Biochemist: Which surface of the target does this antibody cover?

Structural biologist: A mostly helical face of a DUF5071 domain-containing protein from Bacillales. It combines aromatic side chains with clusters of arginines and glutamates, and a few loops add to the site.

Biochemist: Here is the target: MDHLREYLPKDKHDFESVAVLKGLEREKITELIPNLLEWLRDMNWPIAAEIARLLLRYPEEVIPHLWMVLRSGDEIWKYWCLEYLVGELPRIHFLVFKEELERIANQPTRGEELEEVHSAARRVLEFFGTN

And the starting Fv: VH: DVQLQESGPSLVKPSQTLSLTCSVTGDSIKRLKLSWIRKFPGNRLEYMGFVGNPENVFYNPSLKSRISITRDTSKNQYYLDLNSVTTEDTATYYCANLQLHYWGQGTLVTVSA VL: DIVLTQSPATLSVTPGNSVSLSCRASQSIANFLHWYQQKSHESPRLLIKYATNLMSGIPSRFSGSGSGTDFTLSINSVETEDFGMYFCQQSDTQPWTFGGGTKLEIK

Modelled complex:
Amino acid sequence: MDHLREYLPKDKHDFESVAVLKGLEREKITELIPNLLEWLRDMNWPIAAEIARLLLRYPEEVIPHLWMVLRSGDEIWKYWCLEYLVGELPRIHFLVFKEELERIANQPTRGEELEEVHSAARRVLEFFGTN
Amino acid sequence: DVQLQESGPSLVKPSQTLSLTCSVTGDSIKRLKLSWIRKFPGNRLEYMGFVGNPENVFYNPSLKSRISITRDTSKNQYYLDLNSVTTEDTATYYCANLQLHYWGQGTLVTVSA
Amino acid sequence: DIVLTQSPATLSVTPGNSVSLSCRASQSIANFLHWYQQKSHESPRLLIKYATNLMSGIPSRFSGSGSGTDFTLSINSVETEDFGMYFCQQSDTQPWTFGGGTKLEIK
């Protein structure tokens, strides 16, 4: 892990590091997923959209880390991850989140409501059809 | 749900600036990132770019310094400005969310003398 | 820019028959390929995301396959409401690009 940290973006404008990450071996990228997911705390950061697309190359491997986000209490981070990762997953992997998305959509916490996480959850459910 | 609607002039003269508005209504529009796409005569589609906030923009290099995409969060409106237009900019212009899941109905803009 | 080449340009089919539409990318785009339908005087409608993900409300007679450079949209038992234009679009590398389209028309 420590030797892999040199591949992480240095700042919000480091598109060169993101380009290097796109060519990195699967085994190395998967160890970096938790660190890369931190860039989705604010999708207004310039490199965040490219990092989200990079993570979607590894849809199965991001699932455990997306659960960590959903349990984190950071409602803005949850919003961005629902909108730009969960809503873009293959259907079989989306089904892993279906019950929690239904809870957020129908029985949001106060924080989830204030940060519009319930609306993002509803959009994801609508995209996939919920049968 | 989110609804998108394009508006603006249907006719623009060469060398002028084409200015369009995308009006957004619905829930969860606080953090919406918006794309502009155009469809030329002959069915060629071109992705023009997107805006999230002033630091979060992308412009297609083919449009380079001619394009500006901006937003006004107080009005829930997004704007496309395309400078120095020619007849080759005649197209139907669409707004859509960043992921291209939801599209407006489109507005035809003709560039003609 | 990544070029998406769709073939055939026009496909004439009798309702009830099945068809396949091709999209080929100029370089690998993994599964970052999406399919849209556009009927006359309408905006594009998303059918399939990420090569194989069928969107809610899209009939199950539509399916997508492929990865890398070669992608296919299949329509089993074409219905009259299926006639129109079909576009592929890639989201792997900016600028995002669209294919030139396939017109599906009644034979």
């Amino acid at each position: 892990m420590d030797h892999l940290r040199e591949y992480l973006p240095k700042d919000k404008h480091d598109f060169e590091s993101v380009a290097v990450l796109k060519g990195l071996e699967r085994e190395k990228i998967t160890e970096l997923i938790p660190n890369l997911l931190e860039w989705l705390r604010d999708m207004n950061w310039p490199i965040a959209a490219e990092i989200a697309r990079l993570l979607l190359r590894y849809p199965e491997e991001v699932i455990p880390h997306l659960w960590m986000v959903l349990r984190s209490g950071d409602e803005i981070w949850k919003y961005w991850c629902l909108e730009y990762l969960v809503g873009e997953l293959p259907r079989i992997h989306f089904l892993v989140f279906k019950e929690e998305l239904e809870r957020i959509a129908n029985q949001p916490t106060r924080g989830e409501e204030l940060e519009e996480v319930h609306s993002a959850a509803r959009r994801v459910l609508e995209f996939f059809g919920t049968n | 749900d989110v609804q998108l609607q394009e508006s603006g002039p249907s006719l623009v003269k060469p060398s002028q600036t084409l200015s369009l508005t995308c009006s957004v209504t619905g829930d969860s529009i606080k953090r919406l990132k918006l794309s502009w796409i155009r469809k030329f005569p002959g069915n060629r589609l071109e992705y023009m770019g997107f805006v999230g906030n002033p630091e979060n923009v992308f412009y297609n290099p083919s449009l380079k310094s001619r394009i500006s995409i901006t937003r006004d969060t107080s009005k829930n409106q997004y704007y496309l400005d395309l400078n120095s237009v020619t007849t080759e900019d005649t197209a139907t212009y669409y707004c859509a969310n960043l992921q291209l899941h939801y599209w407006g109905q489109g507005t035809l803009v003709t560039v003609s003398a | 820019d990544i070029v998406l080449t769709q073939s055939p340009a026009t496909l004439s089919v009798t309702p009830g028959n099945s068809v396949s539409l091709s999209c080929r990318a100029s370089q690998s785009i993994a599964n970052f390929l999406h399919w849209y339908q556009q009927k006359s005087h309408e905006s594009p409608r998303l059918l399939i995301k990420y090569a194989t993900n069928l969107m809610s409300g899209i009939p199950s007679r539509f399916s997508g396959s492929g990865s890398g450079t070669d992608f296919t949209l299949s329509i089993n038992s074409v219905e009259t409401e299926d006639f129109g234009m079909y576009f592929c679009q890639q989201s792997d590398t900016q600028p995002w690009t669209f294919g030139g389209g396939t017109k599906l028309e009644i034979k």

How should I read the positions and results?

Structural biologist: Numbering runs sequentially along each chain, with no antibody scheme. Binder residues are marked VH or VL, and the rest belong to the target. All structures and binding outcomes here come from computation rather than measurement.

Biochemist: What happens with VH Y102→R, in CDR-H3?

Structural biologist: It is predicted to bind far worse than the starting design, which remains the current lead. The tyrosine only grazes R123, yet the variant cannot be placed reliably on the target. So faint a contact hardly explains the result, though a new positive charge near R123 may be unfavorable.

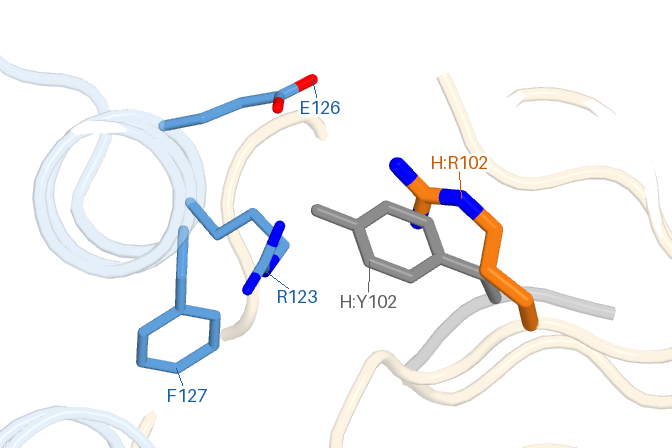
VH Y102→R beside target R123, E126 and F127, with the old side chain gray, the new one orange and the target residues blue. The close-ups each come from a single predicted structure, whose polar contacts are dashed; the text follows the consensus of the predictions, so the two can differ.

Biochemist: And its neighbor, VH H101→T?

Structural biologist: That swap is predicted to be very damaging and is dropped. The histidine hydrogen-bonds to E88 and rests against F127, whereas threonine leaves the binding arrangement uncertain. It is probably too short to reach both partners.

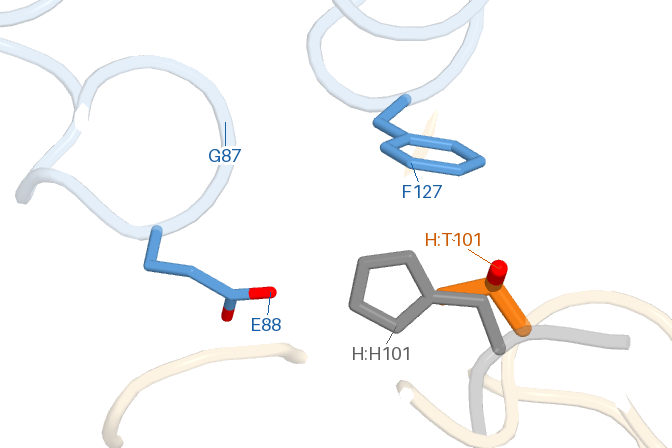
VH H101→T with target G87, E88 and F127.

Biochemist: What about VL W96→F, in CDR-L3?

Structural biologist: It is predicted to strengthen binding, and this variant becomes the current lead. Both rings lie against R53, so the smaller one appears sufficient. Elsewhere, hydrogen bonds form between VH D27 and S119, and between the VL D92 backbone and K22. The benefit may come from letting the surrounding interface settle differently.

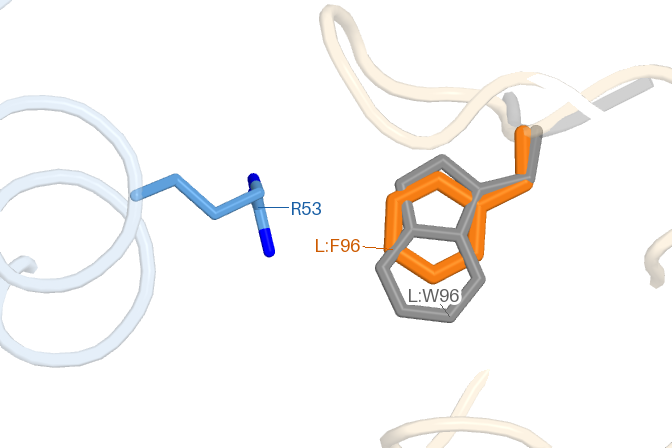
VL W96→F next to target R53.

Biochemist: How does VH D27→S fare, in CDR-H1?

Structural biologist: This variant is predicted to bind worse than the current lead, so aspartate stays. It forms a salt bridge with R122 as well as that hydrogen bond to S119, while serine merely brushes E116 and R123. Nearby, VH S28 and VH K30 lose contact with E116. Removing the charge pair seems to loosen this stretch of the loop.

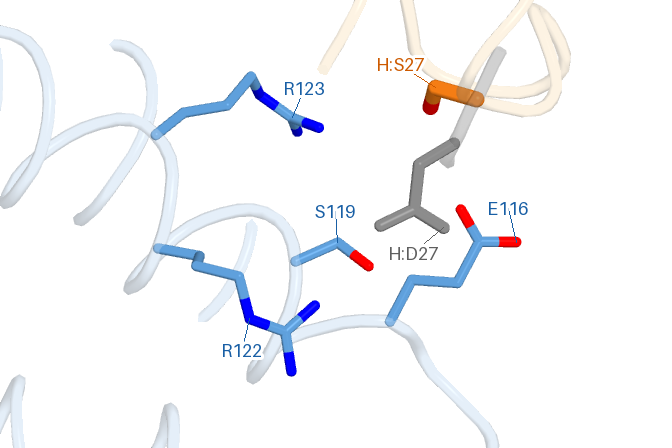
VH D27→S among target E116, S119, R122 and R123.

Biochemist: And VL T93→S, in CDR-L3?

Structural biologist: It is predicted to be tolerated, with binding about the same, and the current lead is unchanged. Threonine has only a glancing contact with K22, and serine has no lasting partner. VL N53 gains a hydrogen bond to the R91 backbone, without evident net benefit. The threonine methyl group probably contributes little.

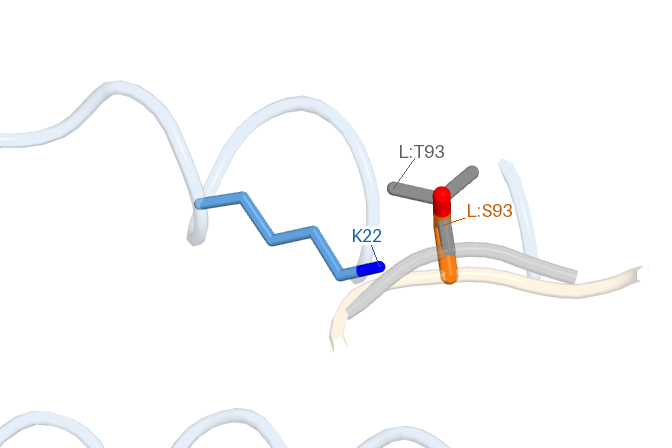
VL T93→S near target K22.

Biochemist: What does reversing a charge in that loop do, with VL D92→R?

Structural biologist: The swap is predicted to weaken binding sharply and is not kept. Aspartate pairs with R57 while its backbone hydrogen-bonds to K22. With arginine, no dependable model of the complex emerges. A likely reason is that an attraction to R57 becomes a repulsion.

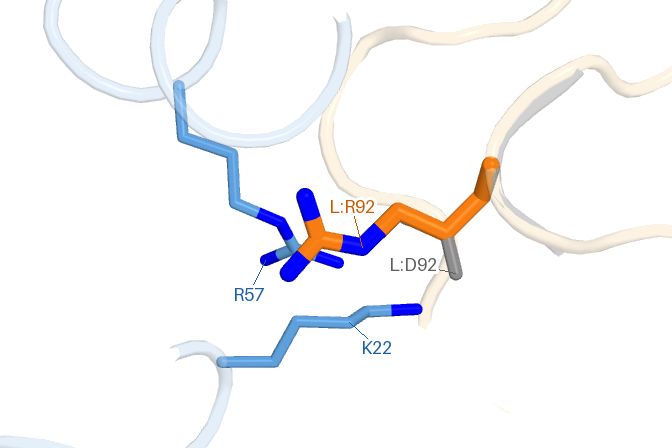
VL D92→R laid onto the earlier design's pose, with target K22 and R57.

Biochemist: Back in CDR-H1, what about VH K30→I?

Structural biologist: It is predicted to be severely damaging, so lysine remains. In the current lead, lysine lies against E116, but the isoleucine variant has no well-defined position on the target. A branched hydrocarbon plausibly suits the acidic E115 and E116 patch less than a flexible, positive side chain does.

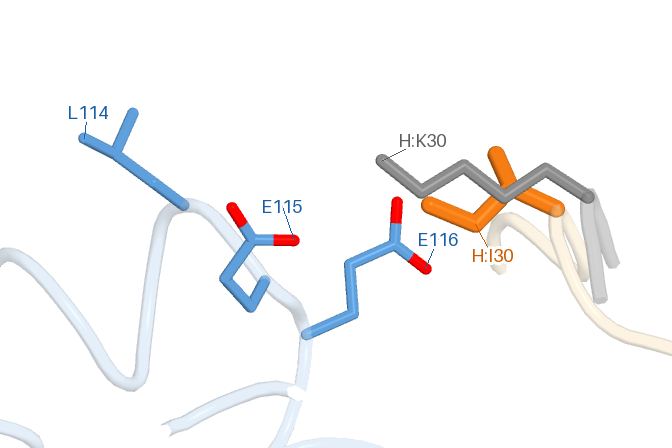
VH K30→I beside target L114, E115 and E116.

Biochemist: What comes of VL F32→Y, in CDR-L1?

Structural biologist: That variant is predicted to bind much worse and is set aside. Phenylalanine nestles against R53, L56 and R57, and adding a hydroxyl leaves the docking unresolved. The longer aromatic side chain may not fit there, though without a trustworthy structure that is only an inference.

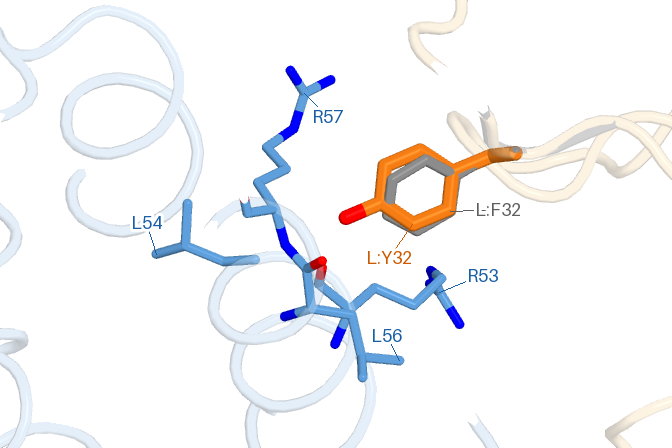
VL F32→Y superimposed on the earlier design's pose, with target R53, L54, L56 and R57.

Biochemist: And VL D92→S, a small neutral residue in place of that aspartate?

Structural biologist: Serine is also predicted to weaken binding greatly, and the current lead stands. It cannot replace the salt bridge to R57, and again the complex cannot be modelled with confidence. Repulsion alone would not explain both swaps at this position. Together they suggest that the negative charge itself matters.

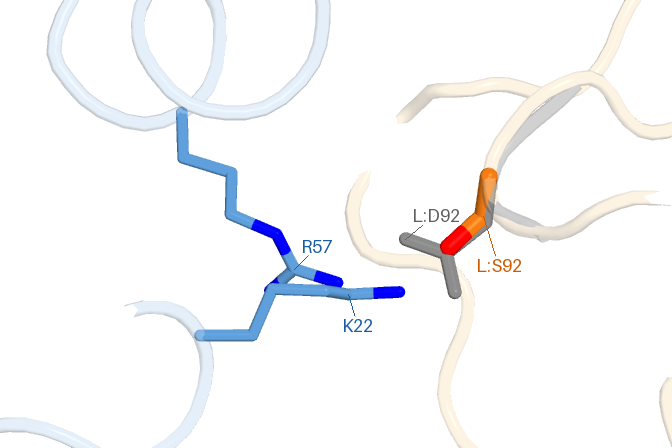
VL D92→S overlaid on the earlier design's pose, with target K22 and R57.

Biochemist: How about VL F32→E?

Structural biologist: This is predicted to be advantageous, and it joins VL W96→F in the current lead. Glutamate trades the ring's packing for salt bridges to R53 and R57. VL Y50 now leans on L56, VL A30 on R57 and VH Q99 on E88. Some hydrogen bonds disappear, including VH D27 to S119 and VL Y50 to E88, but charge pairing apparently outweighs them. Unlike tyrosine, glutamate offers these arginines an opposite charge on a slimmer, flexible side chain.

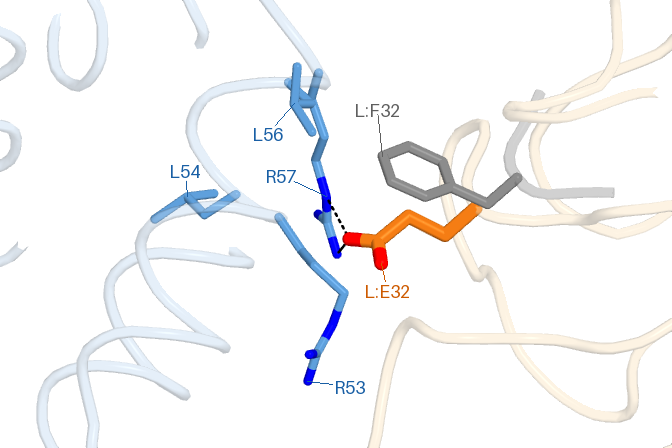
VL F32→E with target R53, L54, L56 and R57.

Biochemist: What does VH K33→L do, in CDR-H1?

Structural biologist: The variant is predicted to bind better and becomes the current lead. Lysine contacts M43 and Y84 and hydrogen-bonds to N44 and the M43 backbone. Leucine instead sits against W80. Meanwhile, VH N56 picks up a hydrogen bond to the M43 backbone, VH K30 forms a salt bridge with E115, and VH I29 meets R123, although VH S28 loses its bond to E116. A hydrophobic side chain may suit this aromatic neighborhood because it avoids partly burying a charge.

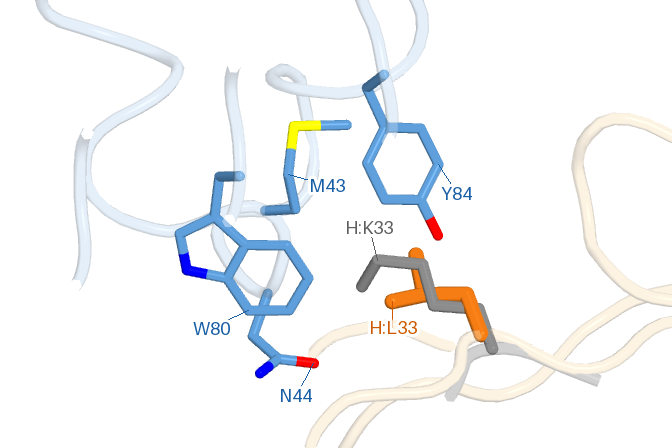
VH K33→L among target M43, N44, W80 and Y84.

Biochemist: And VL S91→Y, in CDR-L3?

Structural biologist: It is predicted to be highly damaging, so serine is retained. Tyrosine keeps the backbone hydrogen bond to R53 and adds packing against it, and some contacts appear elsewhere. However, VH D1 loses its backbone hydrogen bond to E126, VH I29 leaves R123, and VH Q99 leaves E88. The bulky ring may shift the whole Fv, so a local gain can carry distant costs.

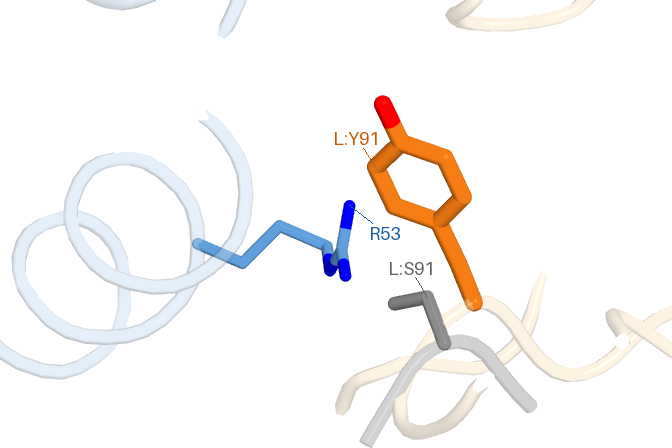
VL S91→Y next to target R53.

Biochemist: What about VH G52→H, in CDR-H2?

Structural biologist: Histidine there is predicted to weaken binding substantially and is not carried forward. Glycine scarcely reaches N44, while histidine hydrogen-bonds to it and presses against both N44 and W80. Despite further gains, including a VH D27 salt bridge to R123, the links from VH D1 to E126, VH I29 to R123 and VH K30 to E115 are lost. Making room for a side chain may disturb the fit, but the contacts do not clearly explain so large a drop.

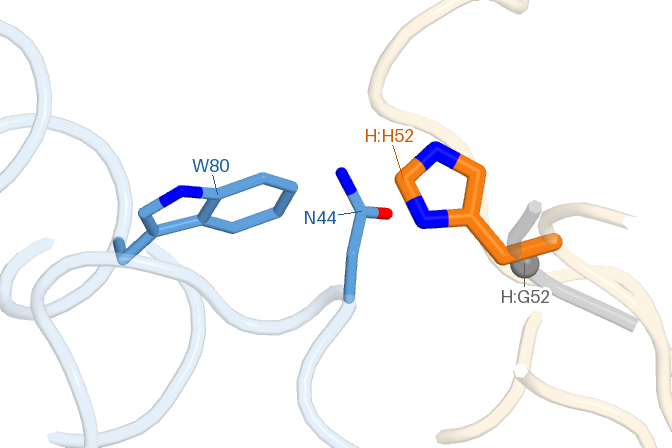
VH G52→H beside target N44 and W80.

Biochemist: How does VH H101→V compare with the current lead?

Structural biologist: It is predicted to bind far worse, and histidine stays. The histidine hydrogen-bonds to E88 and fits against both E88 and F127, whereas valine makes no persistent contact. VL K49 and VL Y50 close in on E88, but other interactions go, including the VH E55 salt bridge to K12. As with threonine, a short branched side chain seems unable to match the ring's reach and hydrogen bonding.

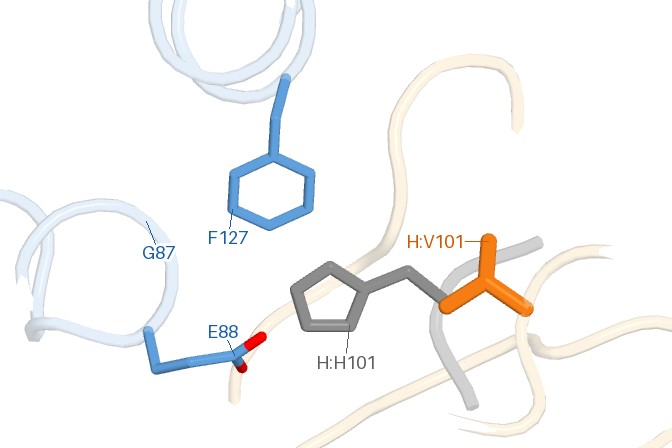
VH H101→V with target G87, E88 and F127.

Biochemist: Which design comes out best overall?

Structural biologist: The one combining VL W96→F, VL F32→E and VH K33→L. It is predicted to bind far better than the start, with a confidently modelled interface.

Its sequence is: VH: DVQLQESGPSLVKPSQTLSLTCSVTGDSIKRLLLSWIRKFPGNRLEYMGFVGNPENVFYNPSLKSRISITRDTSKNQYYLDLNSVTTEDTATYYCANLQLHYWGQGTLVTVSA VL: DIVLTQSPATLSVTPGNSVSLSCRASQSIANELHWYQQKSHESPRLLIKYATNLMSGIPSRFSGSGSGTDFTLSINSVETEDFGMYFCQQSDTQPFTFGGGTKLEIK

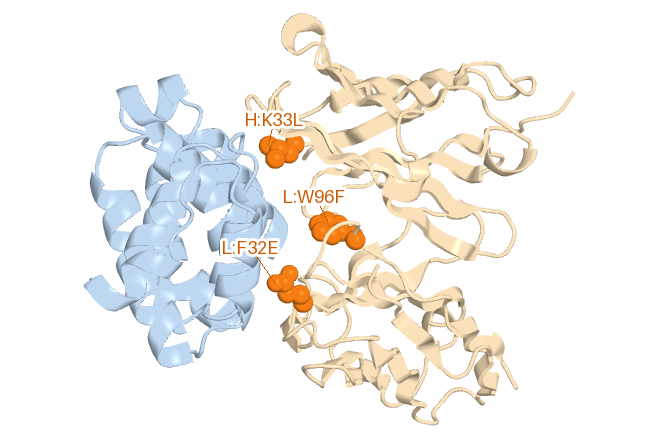
The whole final complex, with the target pale blue, the binder pale orange and the side chains that differ from the start as orange spheres.

Biochemist: So what does this target want from a binder?

Structural biologist: The predictions favor acidic side chains facing its arginines: VL E32 at R53 and R57, VL D92 at R57, and VH D27 at R122. They favor lysine at VH 30 beside E115 and E116, and histidine at VH 101 to span E88 and F127. For packing, they prefer leucine at VH 33 against W80 and phenylalanine at VL 96 against R53. VH R31, VH L98 and VH Q99 also cover the target's aromatic residues, though no swap tests them.

They argue against removing those charge pairs, shortening VH 101, placing arginine at VH 102 or tyrosine at VL 32, and introducing bulky rings at VH 52 or VL 91, even where those rings add local contacts.